Engineer: The site on cell division protein ZapA from Bacillus thuringiensis is mostly helical, with greasy side chains scattered among charged ones. How does an antibody Fv cover the first kind without stranding the second away from water?

The target sequence is: MSQQKGKKSRINVEIYGQQYSVVGDESTSHIRMVAAIVDDKMRELNAKNPSLDTSRLAVLTAVNVIHDYIKLKEEHEKLKESMTKKGME

The starting Fv is: VH: EVQLVQSGAEVKKPGSSVKVSCKASGGTLSGYFVSWVRQAPGQGLEWMGGILPVSGTTNYAQKFQGRVTITADESTSTAYMELSSLRSEDTAVYYCARPDSTDPIYQYDLLSWGQGTLVTVSS VL: NFMLTQPHSVSESPGKTVTISCTRSSGKGRLPYVYWYQQRPGSAPTTVIYRDDERPSGVPDRFSGSIDSSSNSASLTISGLKTEDEADYYCQSFSVWKKIIVFGGGTKLTVL

The two are predicted to dock like this:
């Protein structure tokens, strides 16, 4: 059920038991995958923080994902610099 | 197009170790997450772990934690998988595989596969 | 951790269509990307579908992949079956946060 690539995609996804309509520039397969990763993180954080309501759990999830993104971005810049110096084939 | 060429078949005694190599030809391993997958006779595929050679970062499946060591040598574009304390149930074909992108979001793509290395553990 | 469940075997006649399922059956999480591998006897696996529905170069378009969100499952569909399609088929997915790759148990396809 993927929409044509290069146009705005709209897909309904389930995240932590709730349905959302998500729109983006990527394929429906990509959006579905992103939603699944968010769902998995929310379940992980809920297990560690069982007293949080869903609103606070969602904010904590966003904080954690942004932190991981920043760390990954730092690692990617180092990798890119390293591969340029080694003359990747 | 990269080709992953693995070391030859090995016959090992229980309790010993084996080290299988995986060399990139026509390409590189640097920047690509290299996975190791095994398959016992008549059984399915089982992920063992992998390495990002440029950083040395490894991830291991829980089942093999403590027995498997995955390393890489960037100068030879070769990854290695060493399995210690071998048992008869470790008899399997061992494969390496990697994605065709260095983007971390695609590190789980197993697109290029080595030919496999049979390791037989017998008395 | 989660498991991927496949039927043990499927069979169908040449020229017909077969569908092989792959269901995330343990845990409560949703299925992210799914990959499909073909393995003929004595050979290394080869990738026939990656990232749900993409085909690597050289894979015929009679191989297609899809996701059914309501059942938390993926399907590999092979239309116009040929005798050379007889092989074992494995699905694969992953967990980003647990940093693991998971394979299904495999499905033996027989073309009669």
């Amino acid at each position: 059920m993927s929409q044509q690539k290069g146009k705005k995609s709209r897909i309904n996804v389930e995240i932590y038991g709730q349905q959302y309509s998500v729109v983006g520039d990527e394929s429906t397969s990509h959006i579905r995958m992103v939603a699944a990763i968010v769902d998995d993180k929310m379940r992980e954080l809920n297990a560690k923080n069982p007293s949080l309501d869903t609103s606070r759990l969602a904010v904590l999830t966003a904080v954690n994902v942004i932190h991981d993104y920043i760390k990954l971005k730092e690692e990617h810049e180092k990798l890119k610099e390293s591969m340029t110096k080694k003359g990747m084939e | 197009e990269v080709q992953l060429v693995q070391s030859g078949a090995e016959v090992k005694k229980p309790g010993s170790s084996v080290k299988v190599s995986c060399k990139a030809s026509g390409g590189t391993l640097s920047g690509y997450f290299v996975s190791w997958v095994r398959q016992a006779p008549g059984q399915g595929l089982e992920w063992m772990g992998g390495i990002l050679p440029v950083s040395g970062t490894t991830n291991y499946a829980q089942k093999f934690q403590g027995r498997v060591t995955i390393t890489a040598d960037e100068s030879t574009s070769t990854a290695y998988m060493e399995l210690s304390s071998l048992r008869s149930e470790d008899t399997a074909v061992y494969y390496c595989a990697r994605p065709d992108s260095t983007d971390p979001i695609y590190q789980y793509d197993l697109l290029s596969w080595g030919q496999g290395t049979l390791v037989t553990v017998s008395s | 951790n989660f498991m991927l469940t496949q039927p043990h075997s499927v069979s169908e006649s040449p020229g017909k269509t077969v569908t092989i399922s792959c269901t995330r059956s343990s845990g409560k999480g949703r299925l992210p990307y799914v990959y499909w591998y073909q393995q003929r006897p004595g050979s290394a696996p080869t990738t026939v579908i990656y990232r749900d529905d993409e085909r690597p170069s050289g894979v015929p378009d009679r191989f297609s992949g899809s996701i059914d969100s309501s059942s938390n499952s993926a399907s590999l569909t092979i239309s116009g079956l040929k005798t050379e399609d007889e092989a074992d088929y494995y699905c694969q997915s992953f967990s980003v946060w647990k940093k693991i790759i998971v394979f299904g148990g495999g499905t033996k396809l027989t073309v009669l």

Analyst: Every structure and binding verdict here comes from prediction, with nothing measured. Numbering is sequential along each chain. HC and LC mark the binder's heavy and light chains, and residues without either label belong to ZapA.

Engineer: Suppose I introduce LC Arg30Thr and LC Tyr33Met. What happens to binding?

Analyst: Predicted binding falls sharply, so the starting design remains the current lead. There, LC Arg30 lies against Ala36 and Asp39, while LC Tyr33 covers Ser29, His30 and Met33. The mutant cannot be placed reliably, so its contacts are unknown.

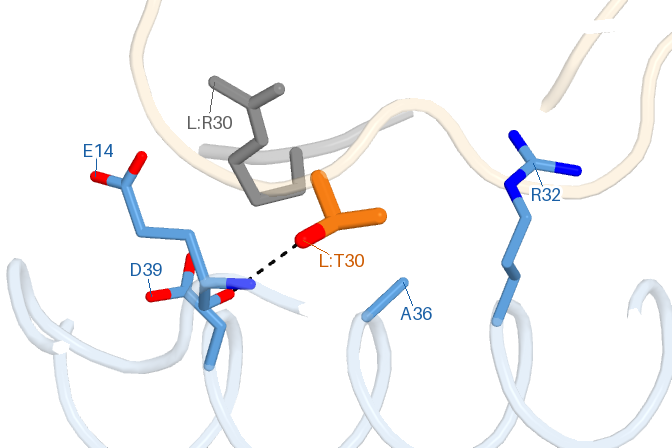
LC Arg30Thr near Glu14, Arg32, Ala36 and Asp39, with the old side chain gray, the new one orange and target residues blue. These views use one predicted model apiece and draw its polar contacts as dashes; some don't hold up in repeat predictions, and the text doesn't count them.

Engineer: Would HC Val54Tyr with HC Thr102Pro compromise the hold on ZapA?

Analyst: Unlikely; the modelled hold stays about the same, and neither is kept. HC Tyr54 adds Lys78 to valine's Leu79 contact, and HC Pro102 grazes Leu79. Light-chain contacts with Asp39 and Asp68 disappear, perhaps cancelling the gain.

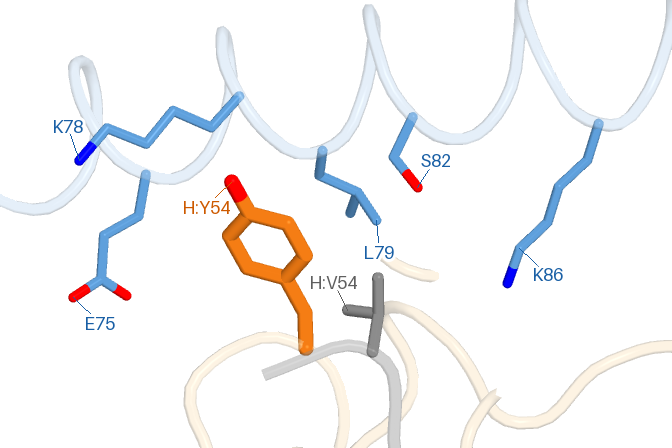
HC Val54Tyr beside Lys78, Leu79 and Ser82.

Engineer: Is HC Gly27Asn with LC Asp52Ser harmful or helpful?

Analyst: Neither, by prediction, so the current lead stands. LC Asp52 hydrogen-bonds to Ser29 and forms a salt bridge with Arg32, whereas serine only brushes them. HC Asn27 hardly reaches Lys86. Two backbone hydrogen bonds to Arg32 also go, and although LC Pro32 gains Met33, the contacts don't readily explain the tolerance.

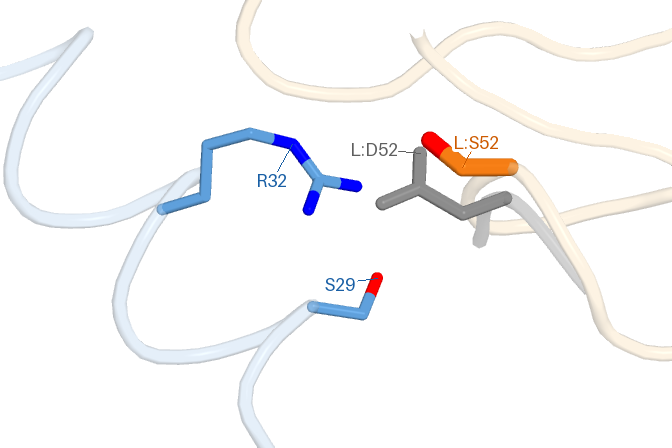
LC Asp52Ser beside Ser29 and Arg32.

Engineer: What happens to binding with HC Asp100Asn and LC Arg30Lys?

Analyst: Computed binding stays put, and neither carries forward. LC Lys30 keeps arginine's contacts and adds a salt bridge to Glu14, but LC Trp97 loses Val65 and Asp68. HC position 100 has no lasting contact either way.

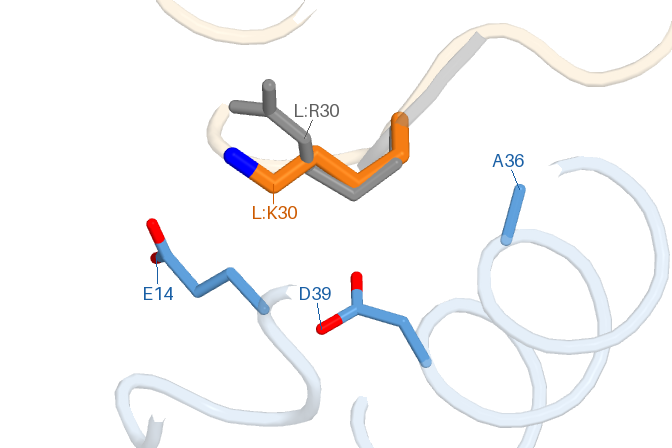
LC Arg30Lys with Glu14, Ala36 and Asp39.

Engineer: Would HC Thr102Val and LC Lys28Trp loosen the hold?

Analyst: Yes, the predicted hold weakens, and both are dropped. HC Val102 gains Leu79, LC Trp28 rests on Arg43 as lysine does, and heavy-chain hydrogen bonds form to Glu75 and Lys86. These added contacts leave the decline unexplained.

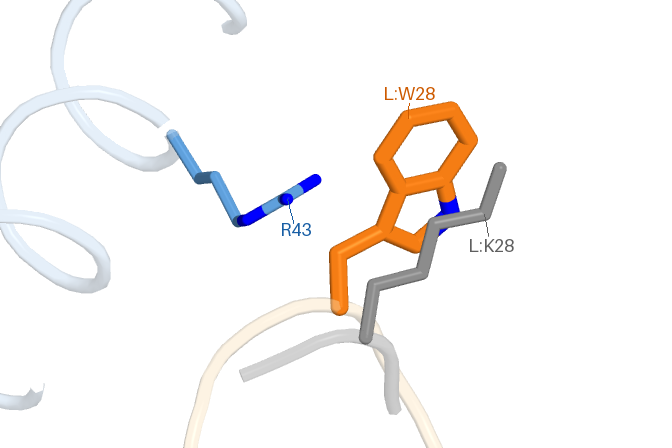
LC Lys28Trp beside Arg43.

Engineer: Is LC Arg30Lys with LC Tyr33Phe helpful or harmful?

Analyst: Harmful, the prediction suggests, so the current lead is unchanged. LC Lys30 again pairs with Glu14, and LC Phe33 retains Ser29, His30 and Met33. Since the lysine also appears in a neutral mutant, the missing tyrosine hydroxyl may be the cost, though no lost contact shows it.

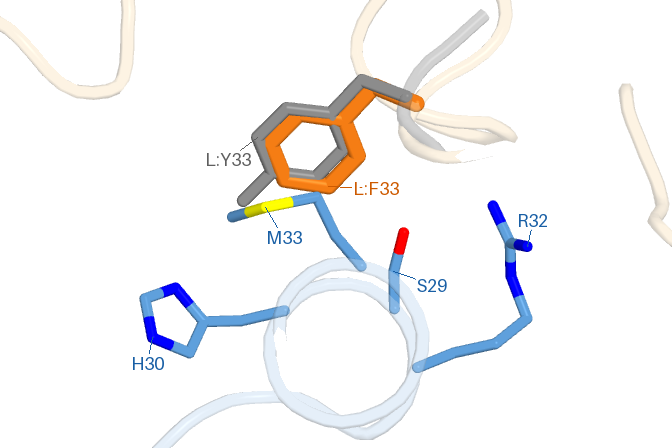
LC Tyr33Phe among Ser29, His30, Arg32 and Met33.

Engineer: Suppose I combine LC Arg30Lys, LC Tyr33Phe and LC Phe94Tyr. How does binding respond?

Analyst: Predicted binding increases slightly, and this becomes the current lead. The first two substitutions make the same contacts as in the previous mutant, so the difference traces to LC Phe94Tyr. Phenylalanine there has no steady contact and tyrosine merely skims Met33, so the benefit may be indirect, perhaps through the shape of CDR-L3, the third light-chain binding loop.

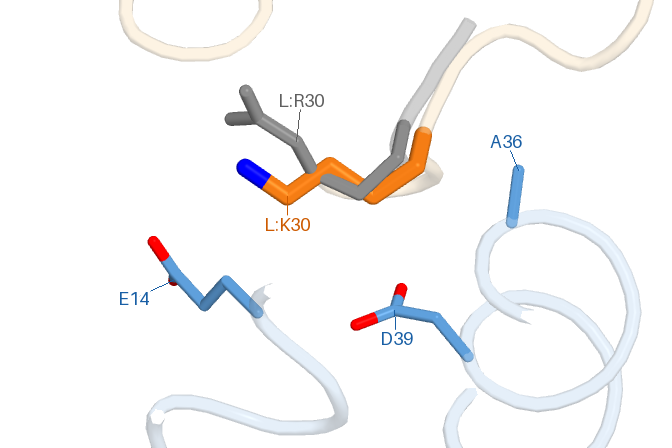
LC Arg30Lys near Glu14, Ala36 and Asp39.

Engineer: Would HC Ser30Tyr with LC Asp52Ser compromise the hold?

Analyst: Probably, though the predicted loss is uncertain; neither is adopted. HC Ser30 only brushes Met83, while tyrosine hydrogen-bonds to Ser82 and lies against Met83 and Lys86. However, LC Ser52 gives up the Ser29 hydrogen bond and Arg32 salt bridge. Those are dispensable in the earlier mutant, so any cost may depend on context.

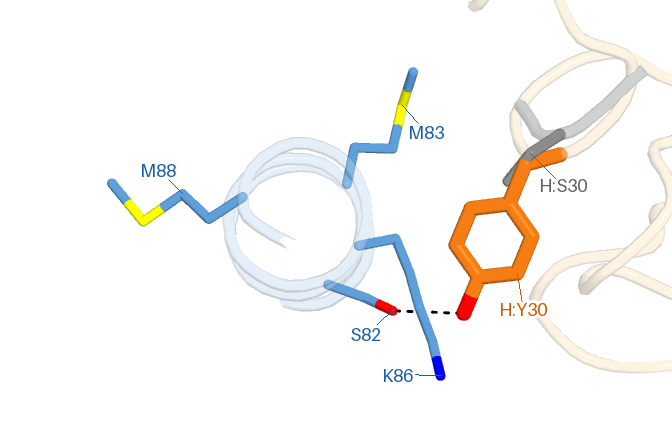
HC Ser30Tyr beside Ser82, Met83, Lys86 and Met88.

Engineer: Is HC Ser30Tyr with HC Val54Tyr harmful or helpful?

Analyst: Very helpful, as modelled, and both join the current lead. HC Tyr30, in CDR-H1, hydrogen-bonds to Ser82 and covers Met83, Lys86 and Met88. HC Tyr54, in CDR-H2, extends from Leu79 to Ser82, and HC Thr102 gains Met83. Broad rings plausibly suit the exposed leucine and methionines near ZapA's C-terminus. Neither tyrosine brings a gain in its earlier pairing, so they may cooperate.

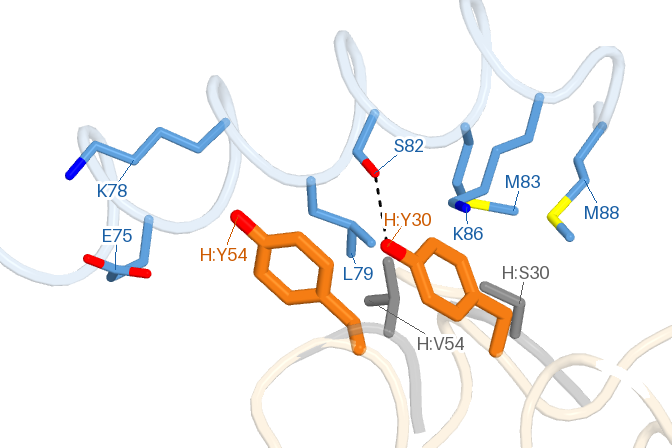
HC Ser30Tyr and HC Val54Tyr along Leu79, Ser82, Met83, Lys86 and Met88.

Engineer: What happens if I introduce HC Tyr30Ser, HC Tyr54Val and LC Phe33Tyr?

Analyst: Expected binding drops steeply, and the current lead stays. HC Ser30 loses all of tyrosine's contacts, and HC Val54 keeps only Leu79. Either ring at LC position 33 touches the same residues, which points toward the heavy-chain substitutions as the cause.

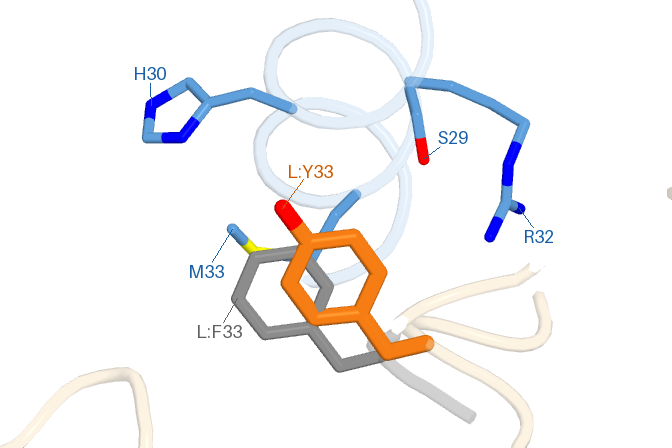
LC Phe33Tyr among Ser29, His30, Arg32 and Met33.

Engineer: Would HC Pro104Trp and LC Lys28Glu weaken the hold?

Analyst: Unlikely; the computed hold hardly changes, and neither is retained. HC Trp104 keeps proline's Leu72 contact but loses His76, while LC Glu28 lets go of Arg43 despite its opposite charge. Those lost contacts may be peripheral.

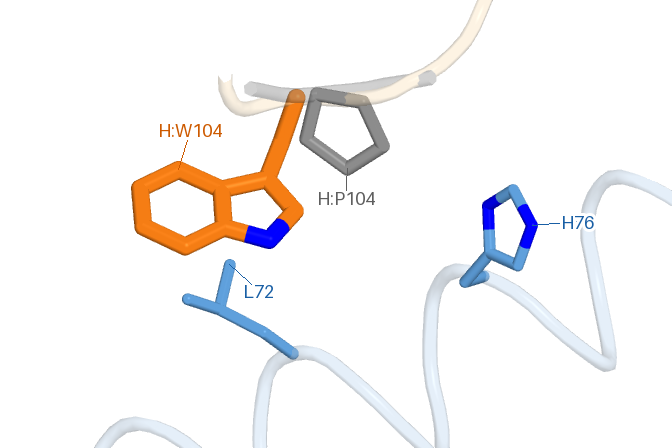
HC Pro104Trp beside Leu72 and His76.

Engineer: Do HC Tyr30Ile, HC Thr102Pro and LC Lys30Gly help or harm?

Analyst: They do great harm to predicted binding and are discarded. They remove the ring bonded to Ser82, the threonine against Met83 and the lysine paired with Glu14. No dependable structure emerges, so blame cannot be divided.

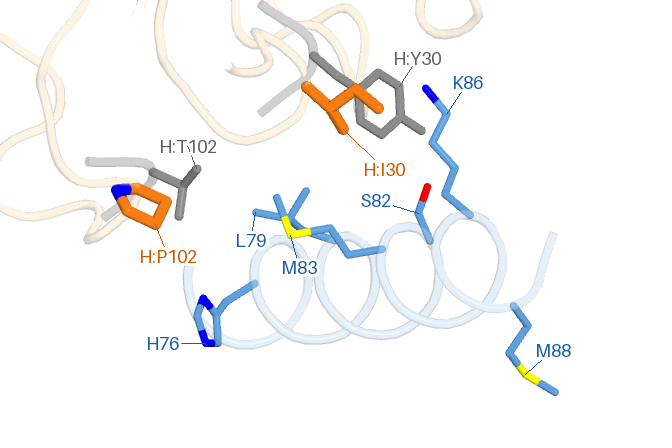
HC Tyr30Ile and HC Thr102Pro near His76, Leu79, Ser82 and Met83.

Engineer: Say I introduce LC Glu54Lys and LC Ser95Arg. What does binding do?

Analyst: It rises slightly in the prediction, and both enter the current lead. LC Ser95 scarcely meets Asp40, whereas the longer, positive arginine lies against it and forms a salt bridge. LC Trp97 also picks up Asp68. LC position 54 has no steady contact before or after, making the arginine the likelier contributor.

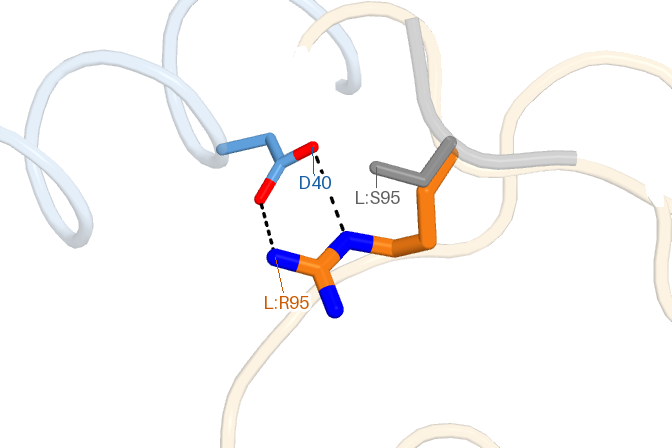
LC Ser95Arg beside Asp40.

Engineer: Would LC Phe33Glu with LC Arg95Asn compromise the hold?

Analyst: Yes, the modelled hold loosens, so neither stays. LC Glu33 keeps Met33 but loses the ring's His30 contact, and neutral LC Asn95 forfeits the Asp40 salt bridge. Either loss could matter, and a carboxylate seems a poor partner for methionine.

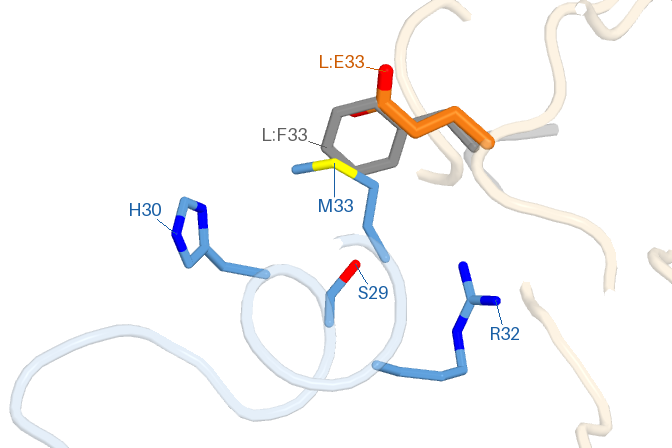
LC Phe33Glu among Ser29, His30, Arg32 and Met33.

Engineer: Is HC Tyr54Val with LC Arg95Ser harmful or helpful?

Analyst: Very harmful, by prediction, and the current lead stands. HC Val54 reaches Leu79 but no longer Lys78 or Ser82, and CDR-H3 loses Met83 and His76. LC Ser95 trades the Asp40 salt bridge for a hydrogen bond. Both sites may contribute.

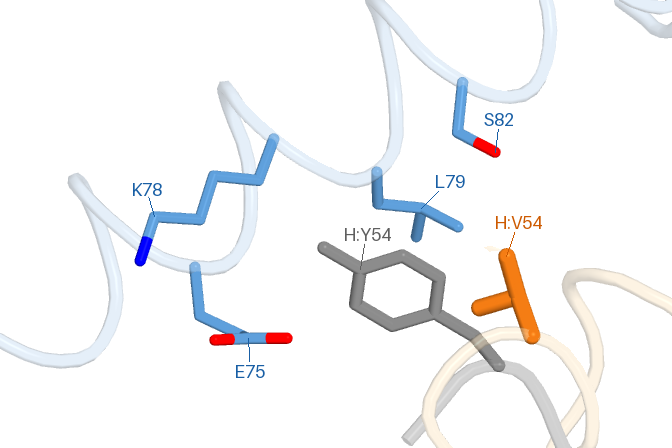
HC Tyr54Val beside Glu75, Lys78, Leu79 and Ser82.

Engineer: What happens to binding with LC Pro32Ile and LC Phe33Ala?

Analyst: Computed binding decreases greatly, and both are rejected. LC Ile32 touches Ala36 and Ile37 in place of proline's backbone hydrogen bond to Arg32, while LC Ala33 loses His30 and Met33. Removing a rigid proline and a ring together may reseat CDR-L1, and heavy-chain contacts shift too.

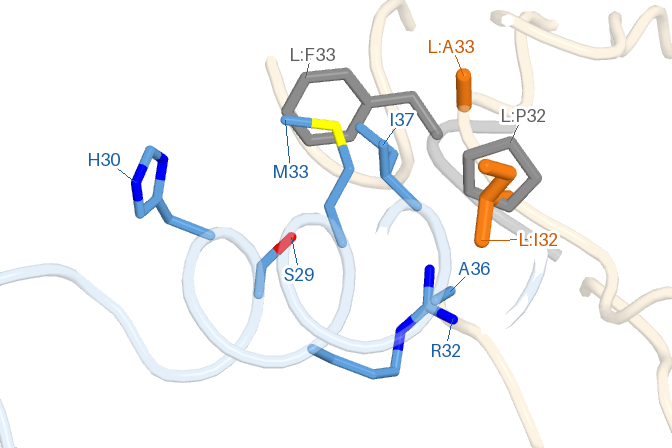
LC Pro32Ile and LC Phe33Ala near His30, Arg32, Met33, Ala36 and Ile37.

Engineer: Would HC Tyr54Val with LC Lys54Glu undermine the hold?

Analyst: Yes, the predicted hold is far weaker, and neither is kept. HC Val54 again loses Lys78 and Ser82, and CDR-H3 again leaves Met83 and His76. With LC Arg95 intact and LC position 54 off the interface, the missing tyrosine is the likeliest cause, although a longer-range charge effect remains possible.

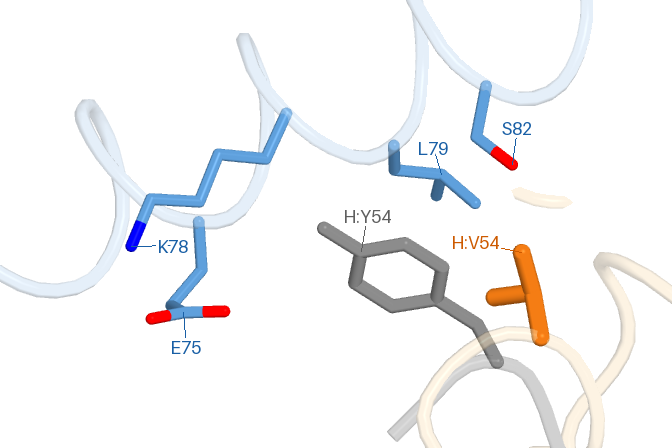
HC Tyr54Val with Glu75, Lys78, Leu79 and Ser82.

Engineer: Which design comes out best overall?

Analyst: The one carrying HC Ser30Tyr, HC Val54Tyr, LC Arg30Lys, LC Tyr33Phe, LC Glu54Lys, LC Phe94Tyr and LC Ser95Arg. It is predicted to bind far better than the start, with a confidently modelled interface.

Its sequence is: VH: EVQLVQSGAEVKKPGSSVKVSCKASGGTLYGYFVSWVRQAPGQGLEWMGGILPYSGTTNYAQKFQGRVTITADESTSTAYMELSSLRSEDTAVYYCARPDSTDPIYQYDLLSWGQGTLVTVSS VL: NFMLTQPHSVSESPGKTVTISCTRSSGKGKLPFVYWYQQRPGSAPTTVIYRDDKRPSGVPDRFSGSIDSSSNSASLTISGLKTEDEADYYCQSYRVWKKIIVFGGGTKLTVL

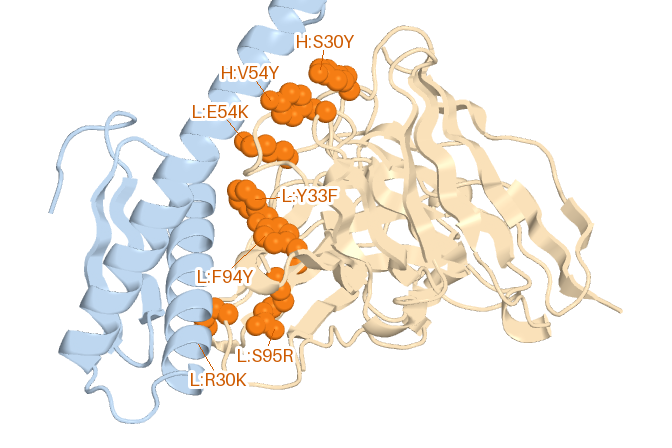
The whole final complex, with ZapA pale blue, the binder pale orange and side chains that differ from the start as orange spheres.

Engineer: So what does this target want from a binder?

Analyst: Above all, the predictions favor tyrosines together at HC positions 30 and 54, covering the stretch from Lys78 to Met88 and offering Ser82 a hydrogen bond. They more modestly favor designs with positive side chains facing acids, LC Arg95 at Asp40 and LC Lys30 at Glu14, though neither is tested alone. LC Tyr94 helps despite minimal contact. The favored designs also keep LC Pro32, an aromatic ring at LC position 33 against His30 and Met33, and LC Trp97, never varied, against Ile37, Lys41 and Val65.

They argue against shrinking the heavy-chain tyrosines or stripping the ring from LC position 33. Tryptophan at HC position 104 or LC position 28 brings no predicted gain in the pairings tried, and extra contacts alone are no assurance of tighter predicted binding.